Interviewer: What surface does this minibinder cover on its target, an HPt domain-containing protein from Fibrisoma?

Target sequence: MTPQNQDTQQLMTVTLQGLQGDVTTLAPQANDLIEQWNKVLGEGYDTRDDVADELYQLKRVLAEGRIAQIASSLHTLCKLTRRAADTADEDTAAQLRQLADTLDDASARIAQSR

Starting binder: SSSSSESSRKELAQLFMKLIKKYLKKAEEEDEEGREAAIIAIILIIQQFFSFLNGEDVEKMKEKVKKALE

In silico complex, binder last:
Amino acid sequence: MTPQNQDTQQLMTVTLQGLQGDVTTLAPQANDLIEQWNKVLGEGYDTRDDVADELYQLKRVLAEGRIAQIASSLHTLCKLTRRAADTADEDTAAQLRQLADTLDDASARIAQSR
Amino acid sequence: SSSSSESSRKELAQLFMKLIKKYLKKAEEEDEEGREAAIIAIILIIQQFFSFLNGEDVEKMKEKVKKALE
Repeated sequence: MTPQNQDTQQLMTVTLQGLQGDVTTLAPQANDLIEQWNKVLGEGYDTRDDVADELYQLKRVLAEGRIAQIASSLHTLCKLTRRAADTADEDTAAQLRQLADTLDDASARIAQSR
Repeated sequence: SSSSSESSRKELAQLFMKLIKKYLKKAEEEDEEGREAAIIAIILIIQQFFSFLNGEDVEKMKEKVKKALE
């Protein structure tokens, strides 16, 4: 019985279909999608639980609209992503470090935005 | 070391990075509503990134991400 894999692939399909369109039309679905993805991440390894918690925090911060908290959450995600890279194989680690660098840059750019 | 599944995961990660960079640019250029939508998209892309690093259906994911980039 692997309903988790089927549910995850369905969730992935719906998420990417939403991303294909105008992203502003994604906003009404966003809370539901983020919650479903957090359940997927929360079922995984220790690092995935921490990432899921921080993504939930970022979603909550977006509802409040506080720019400094958005930047802080992106920076925390950068650190969590680098920690995940430390335990991954070489090729996966390289991709995770690229993601972490992108998140760090995003954090800095958002923090400078007024 | 160099296998087709390793190459596919690397390609998928590059596609995710392209999507993230696309939405970061939108977040810098848009008003508050556009920025919020772009960051939501980035959250969803990161969730997928972590869910699929060791995932089984990398090829199906690559196809869907390529469509999202169009």

Designer: A largely hydrophobic, helical surface with polar edges. The binder's second helix occupies the middle, flanked by its first and third. All structures and binding outcomes here are computed, not measured. Each mutant is compared with the reference, the best design so far.

Interviewer: What comes of the binder substitutions L24→K, F49→Y, S51→G and K67→A?

Designer: Predicted affinity falls, and no reliable pose emerges. F49 ordinarily meets target L96 and L99, which may not suit an added hydroxyl, but any of the four could be responsible.

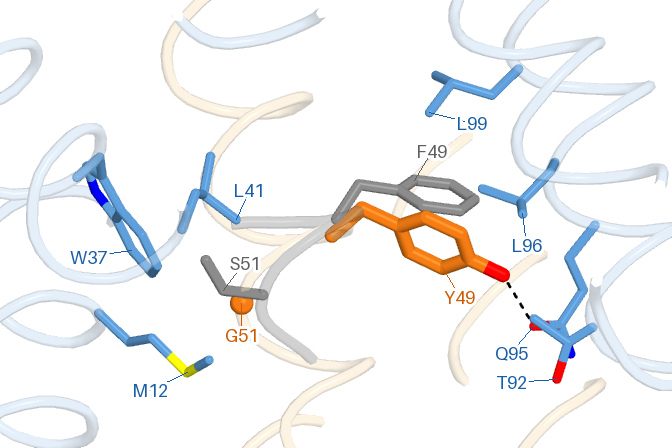
F49→Y and S51→G, with old side chains gray, new ones orange and target residues, including W37, L96 and L99, blue. The close-ups each come from a single predicted structure, whose polar contacts are dashed; the text goes by what most predictions agree on, which may be fewer bonds.

Interviewer: And A13→F, Q47→E, Q48→R and D57→E?

Designer: This mutant underperforms in silico, its placement uncertain. Both original glutamines lie against target W37, and Q47 hydrogen-bonds to the target's I34 backbone. Burying charges there is plausibly costly.

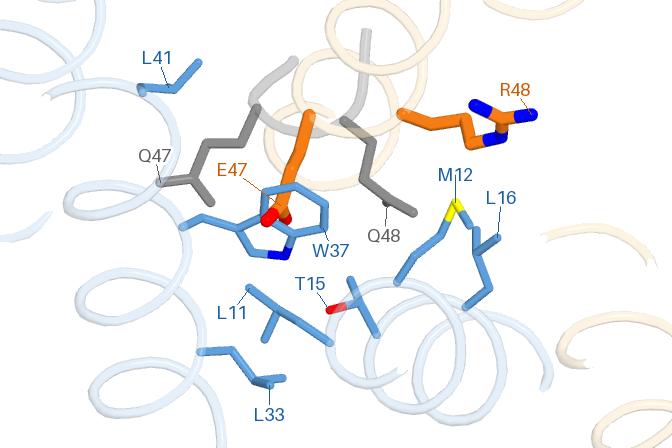
Q48→R and Q47→E overlaid on the reference pose, near target T15, W37 and L41.

Interviewer: What about Q47→F with K67→N?

Designer: Predicted affinity drops, with no dependable pose. Phenylalanine cannot make Q47's hydrogen bonds, though replacing K67, beside target Q20, could also matter.

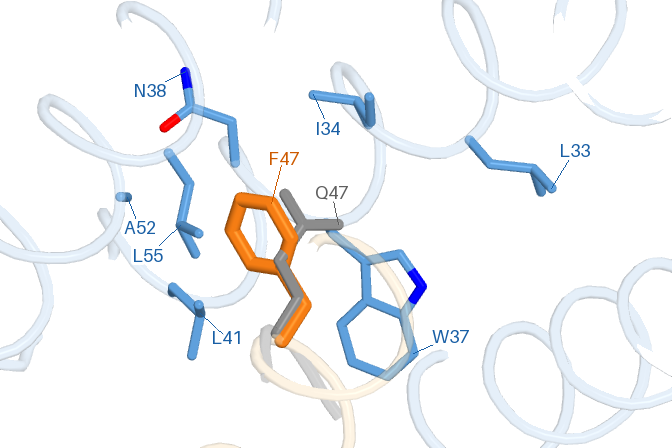
Q47→F among target I34, W37 and N38.

Interviewer: How do I39→H, L44→Y, F50→I and L53→Y fare?

Designer: They underperform in silico, leaving the complex unresolved. All four alter the central helix's hydrophobic face, where I39 meets target L62 and L44 meets target L33. Polar rings may fit poorly there.

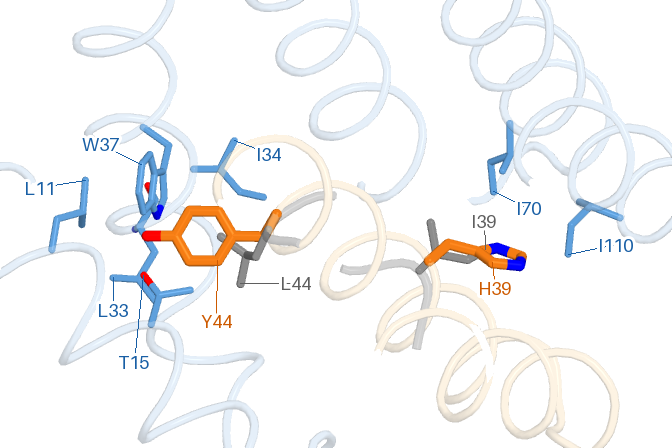
L44→Y and I39→H overlaid on the reference pose, near target L33, I34 and I70.

Interviewer: And M17→I with E56→P?

Designer: Predicted affinity rises sharply, and both enter the reference. In the first helix, I17 keeps methionine's contacts with target Q98, L99 and T102. In the loop, E56 only grazes target N5, and P56 has no consistent partner. Contacts don't explain the gain; both replacements may help by reducing flexibility.

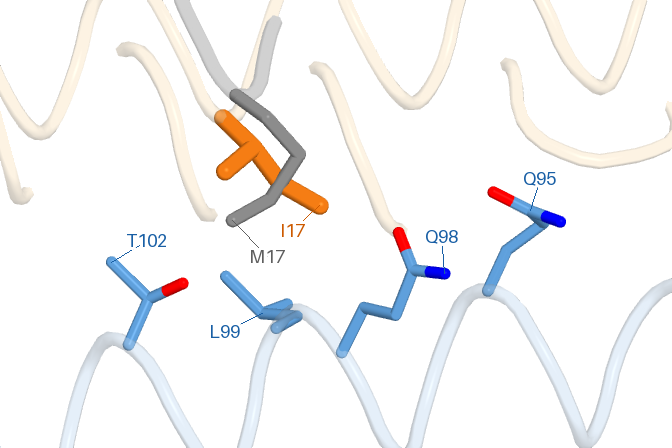
M17→I beside target Q98, L99 and T102.

Interviewer: What happens with E6→D, L44→D, D57→F and K67→E?

Designer: The mutant underperforms badly in silico and finds no convincing pose. L44 normally nestles against target L26, L33 and I34, where aspartate would probably shed water without gaining a compensating charge partner.

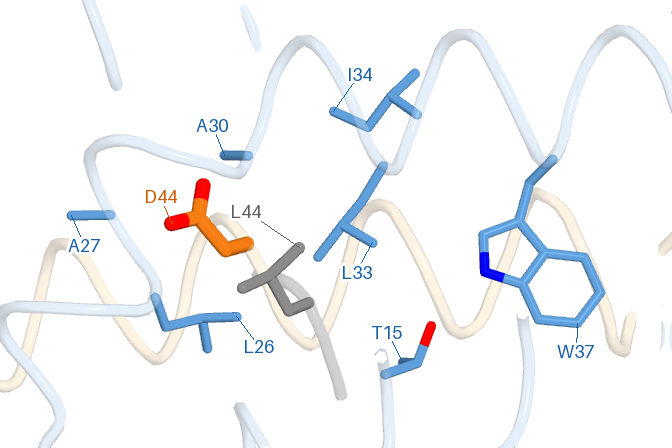
L44→D among target L26, L33 and I34.

Interviewer: And L44→F with D57→L?

Designer: Predicted affinity falls steeply. F44 leaves target L33 and I34 for L19 and A30, the binder shifts, and its I17 loses target T102. Position 57 contributes little contact either way, so the ring's bulk seems the likelier cause.

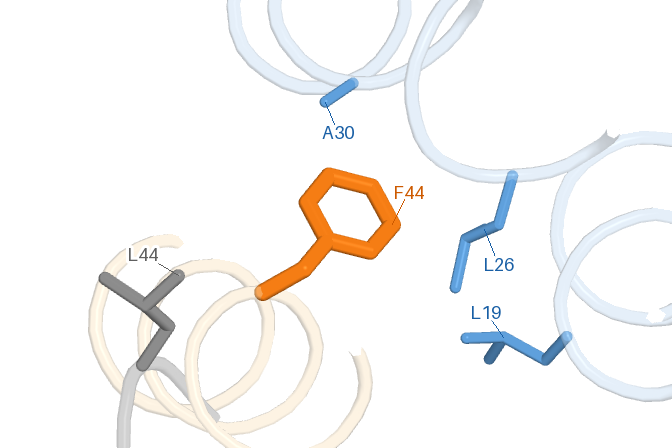
L44→F near target L19, L26 and A30, with the old binder overlaid on the new pose.

Interviewer: What do L24→Y and K67→E do?

Designer: They lower predicted affinity. Y24 gains a hydrogen bond to target D105 but gives up leucine's contact with target I110, while E67 largely loses lysine's hold on target Q20. The new bond apparently doesn't compensate.

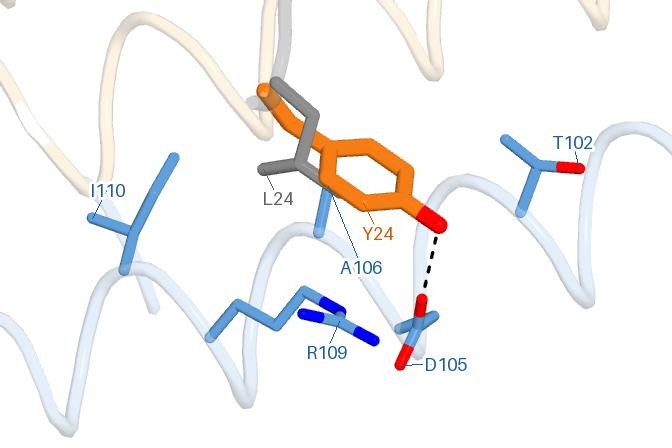
L24→Y beside target D105, A106 and R109.

Interviewer: And L24→V with I39→L?

Designer: This pair outperforms in silico and is carried forward. The smaller V24 keeps target A106 and R109 but releases I110. L39 keeps target L62 and trades L58 for I70 and I110. The two may be complementary, with one covering what the other vacates.

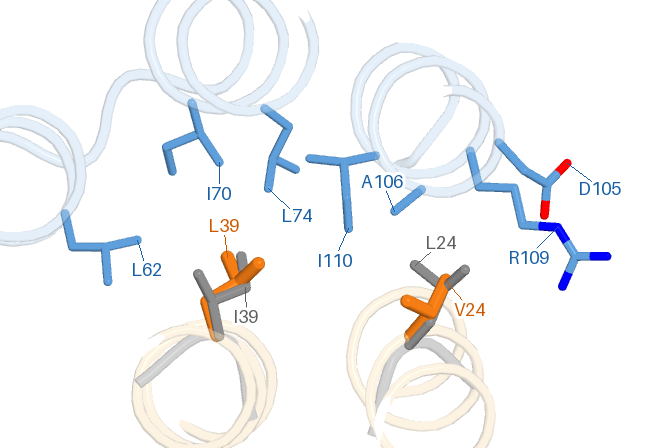
I39→L and L24→V near target L62, I70, A106 and I110.

Interviewer: How about E29→R and L39→H?

Designer: Predicted affinity plunges, and the pose becomes uncertain. E29 has no regular target partner, so suspicion rests on placing polar histidine against target L62, I70 and I110.

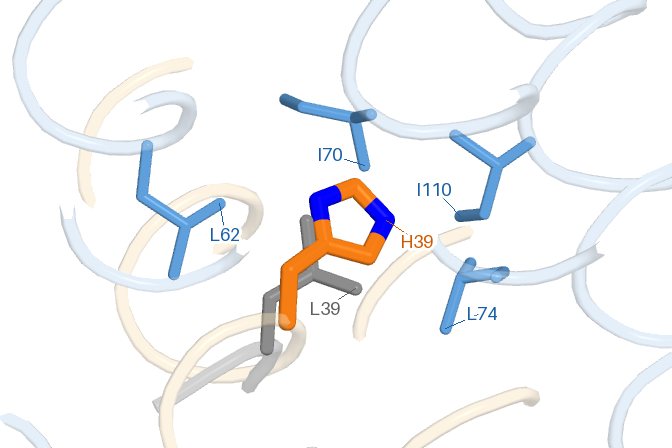
L39→H overlaid on the reference pose, near target L62, I70 and I110.

Interviewer: And E6→I, A27→D, L39→M and Q48→N?

Designer: They underperform heavily in silico, without a trustworthy pose. D27 could bring charge near target I110, and shortening Q48 could loosen its contact with target W37, but the effects are inseparable.

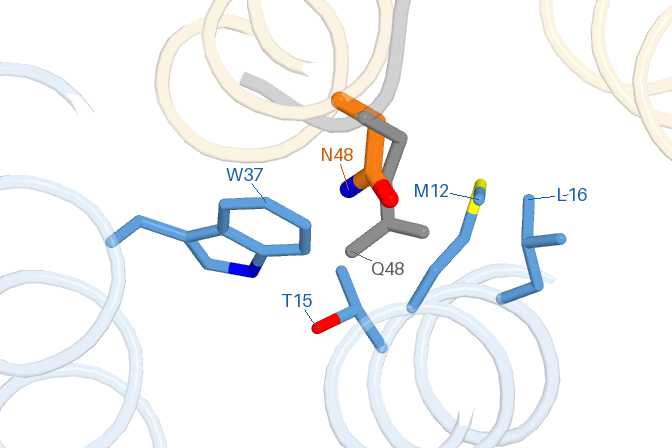
Q48→N beside target M12, T15 and W37.

Interviewer: What about E36→R, I40→E, L53→G and K64→E?

Designer: Predicted affinity rises, and all four join the reference. In the third helix, E64 exchanges lysine's hydrogen bond to target T13 for bonds to Q20. R36 reaches target A63, E40 keeps target A30 and adds I34, and G53 sacrifices only a glancing contact. The new hydrogen bonding may help, though nothing isolates it.

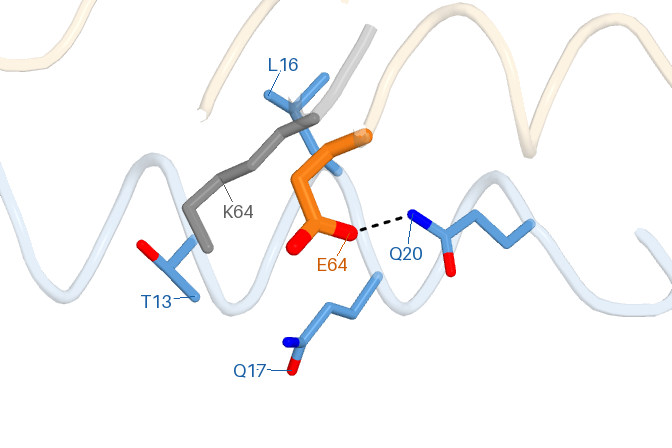
K64→E near target T13, L16 and Q20.

Interviewer: And A13→S, R36→L, A41→S and Q48→L?

Designer: There is a large fall in predicted affinity. S13 and L48 keep their predecessors' partners and S41 stays marginal, but L36 loses target A63. Elsewhere, binder I43 loses target L55, and binder V65 loses target L16, suggesting widespread loosening.

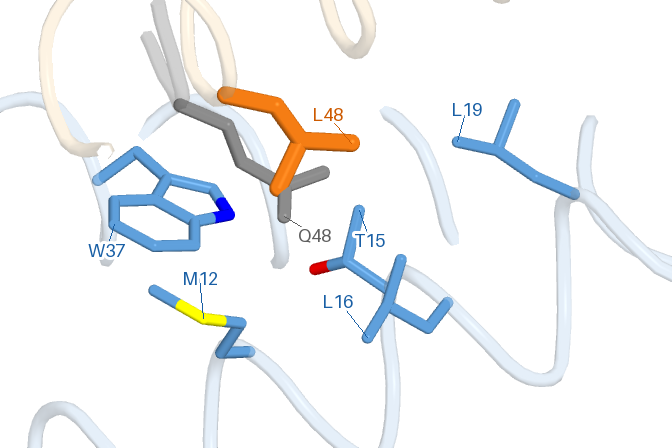
Q48→L beside target T15, L16 and W37.

Interviewer: How do A13→H, L39→I, I43→L and S51→Y compare?

Designer: They underperform in silico. Positions 13, 39 and 43 retain their partners, and Y51 extends beyond target W37 to M12 and V40, among others. The contacts leave this loss unexplained.

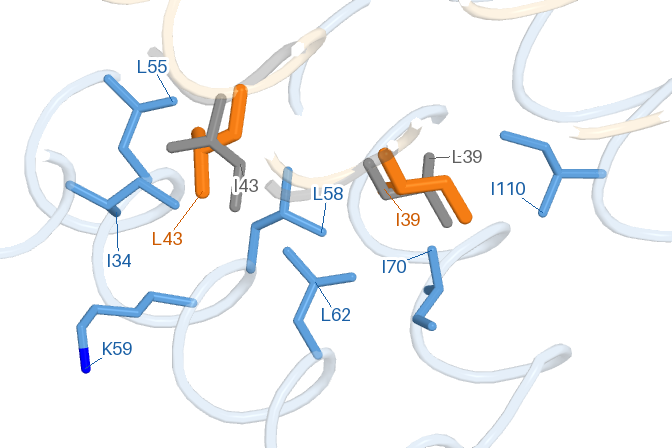
I43→L and L39→I near target L55, L58, L62 and I70.

Interviewer: And Q48→A with S51→G?

Designer: Predicted affinity is essentially unchanged, so the reference stays. Both positions loosen their hold on target W37, but A48 meets target M12 and binder F50 gains target L41. Those gains may offset the smaller side chains.

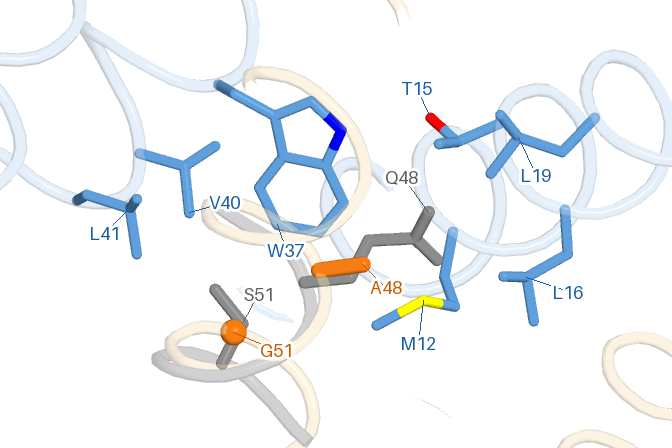
Q48→A and S51→G near target M12, W37 and L41.

Interviewer: What follows from Q14→N, E28→R, I46→V and M61→P?

Designer: Predicted affinity declines. R28 replaces a salt bridge to target R109 with like charges, and N14 loses the hydrogen bond to target Q95. P61 abandons target M12 and L16 and may distort its own helix. V46 keeps its partners, making the others likelier culprits.

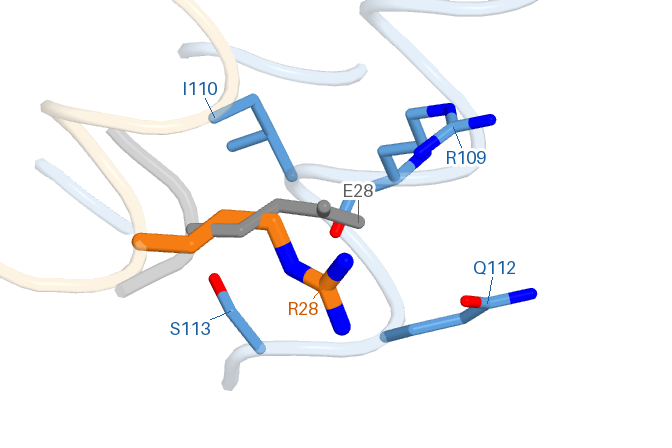
E28→R beside target R109 and S113.

Interviewer: And Q47→M with S51→G?

Designer: The mutant underperforms in silico. Methionine preserves glutamine's packing but cannot hydrogen-bond to the target's I34 backbone, and G51 merely brushes target W37. Since S51→G is tolerated alongside Q48→A, the missing bond is the stronger suspect.

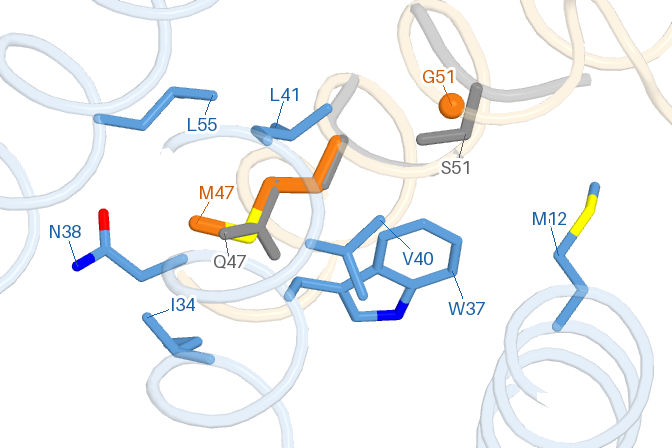
Q47→M and S51→G near target I34, W37 and L41.

Interviewer: What about E28→W with Q47→L?

Designer: Predicted affinity falls a long way. Both new side chains touch the target, but the salt bridge to its R109 and the bond to its I34 backbone disappear, as does binder Q14's bond to target Q98. Hydrophobic contact seems a poor replacement for these polar pairings.

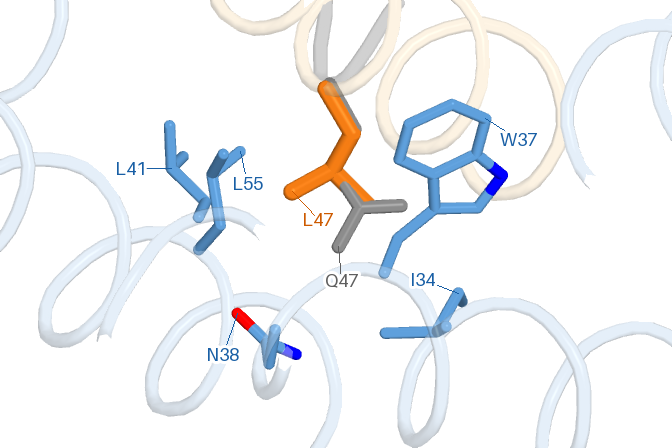
Q47→L among target I34, W37 and L55.

Interviewer: And I17→N with Q48→W?

Designer: These underperform in silico by a wide margin. N17 hydrogen-bonds to target T102 but loses L99, while W48 trades target T15 for M12 and binder V65 loses target L16. Both lost hydrophobic cover and crowding could contribute.

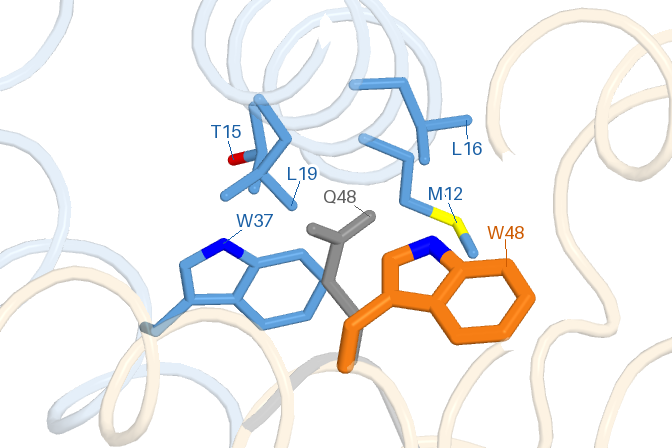
Q48→W beside target M12, T15 and W37.

Interviewer: Which design comes out best overall?

Designer: The one carrying M17→I, L24→V, E36→R, I39→L, I40→E, L53→G, E56→P and K64→E. It far outperforms the starting binder in silico, with a confidently modelled interface.

Final binder: SSSSSESSRKELAQLFIKLIKKYVKKAEEEDEEGRRAALEAIILIIQQFFSFGNGPDVEKMKEEVKKALE

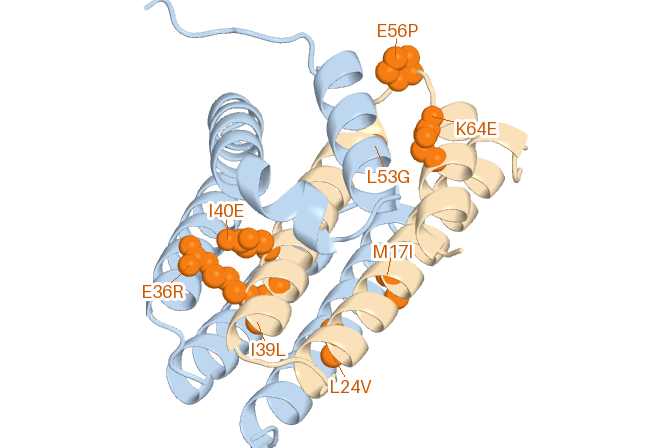
The final complex, with the target pale blue, the binder pale orange and side chains that differ from the start as orange spheres.

Interviewer: So what does this target want from a binder?

Designer: The predictions favor a hydrophobic central helix: leucine at 39 against target L62 and I70, leucine at 44 against target L33 and I34, and binder I43, I46, F49 and F50 filling out that face. On the first helix they favor compact branched residues, with I17 over target L99 and V24 over target A106.

They also favor specific polar partners: binder Q47 for the target's I34 backbone, E28 for its R109, Q14 for its Q95 and Q98, and E64 for its Q20. Binder positions 48 and 51 tolerate shrinking together.

Because the substitutions come in groups, these preferences are inferences. With that caution, the predictions argue against histidine at 39, charge or aromatic rings at 44, replacing glutamine at 47, positive charge facing target R109, and proline within the binder's third helix.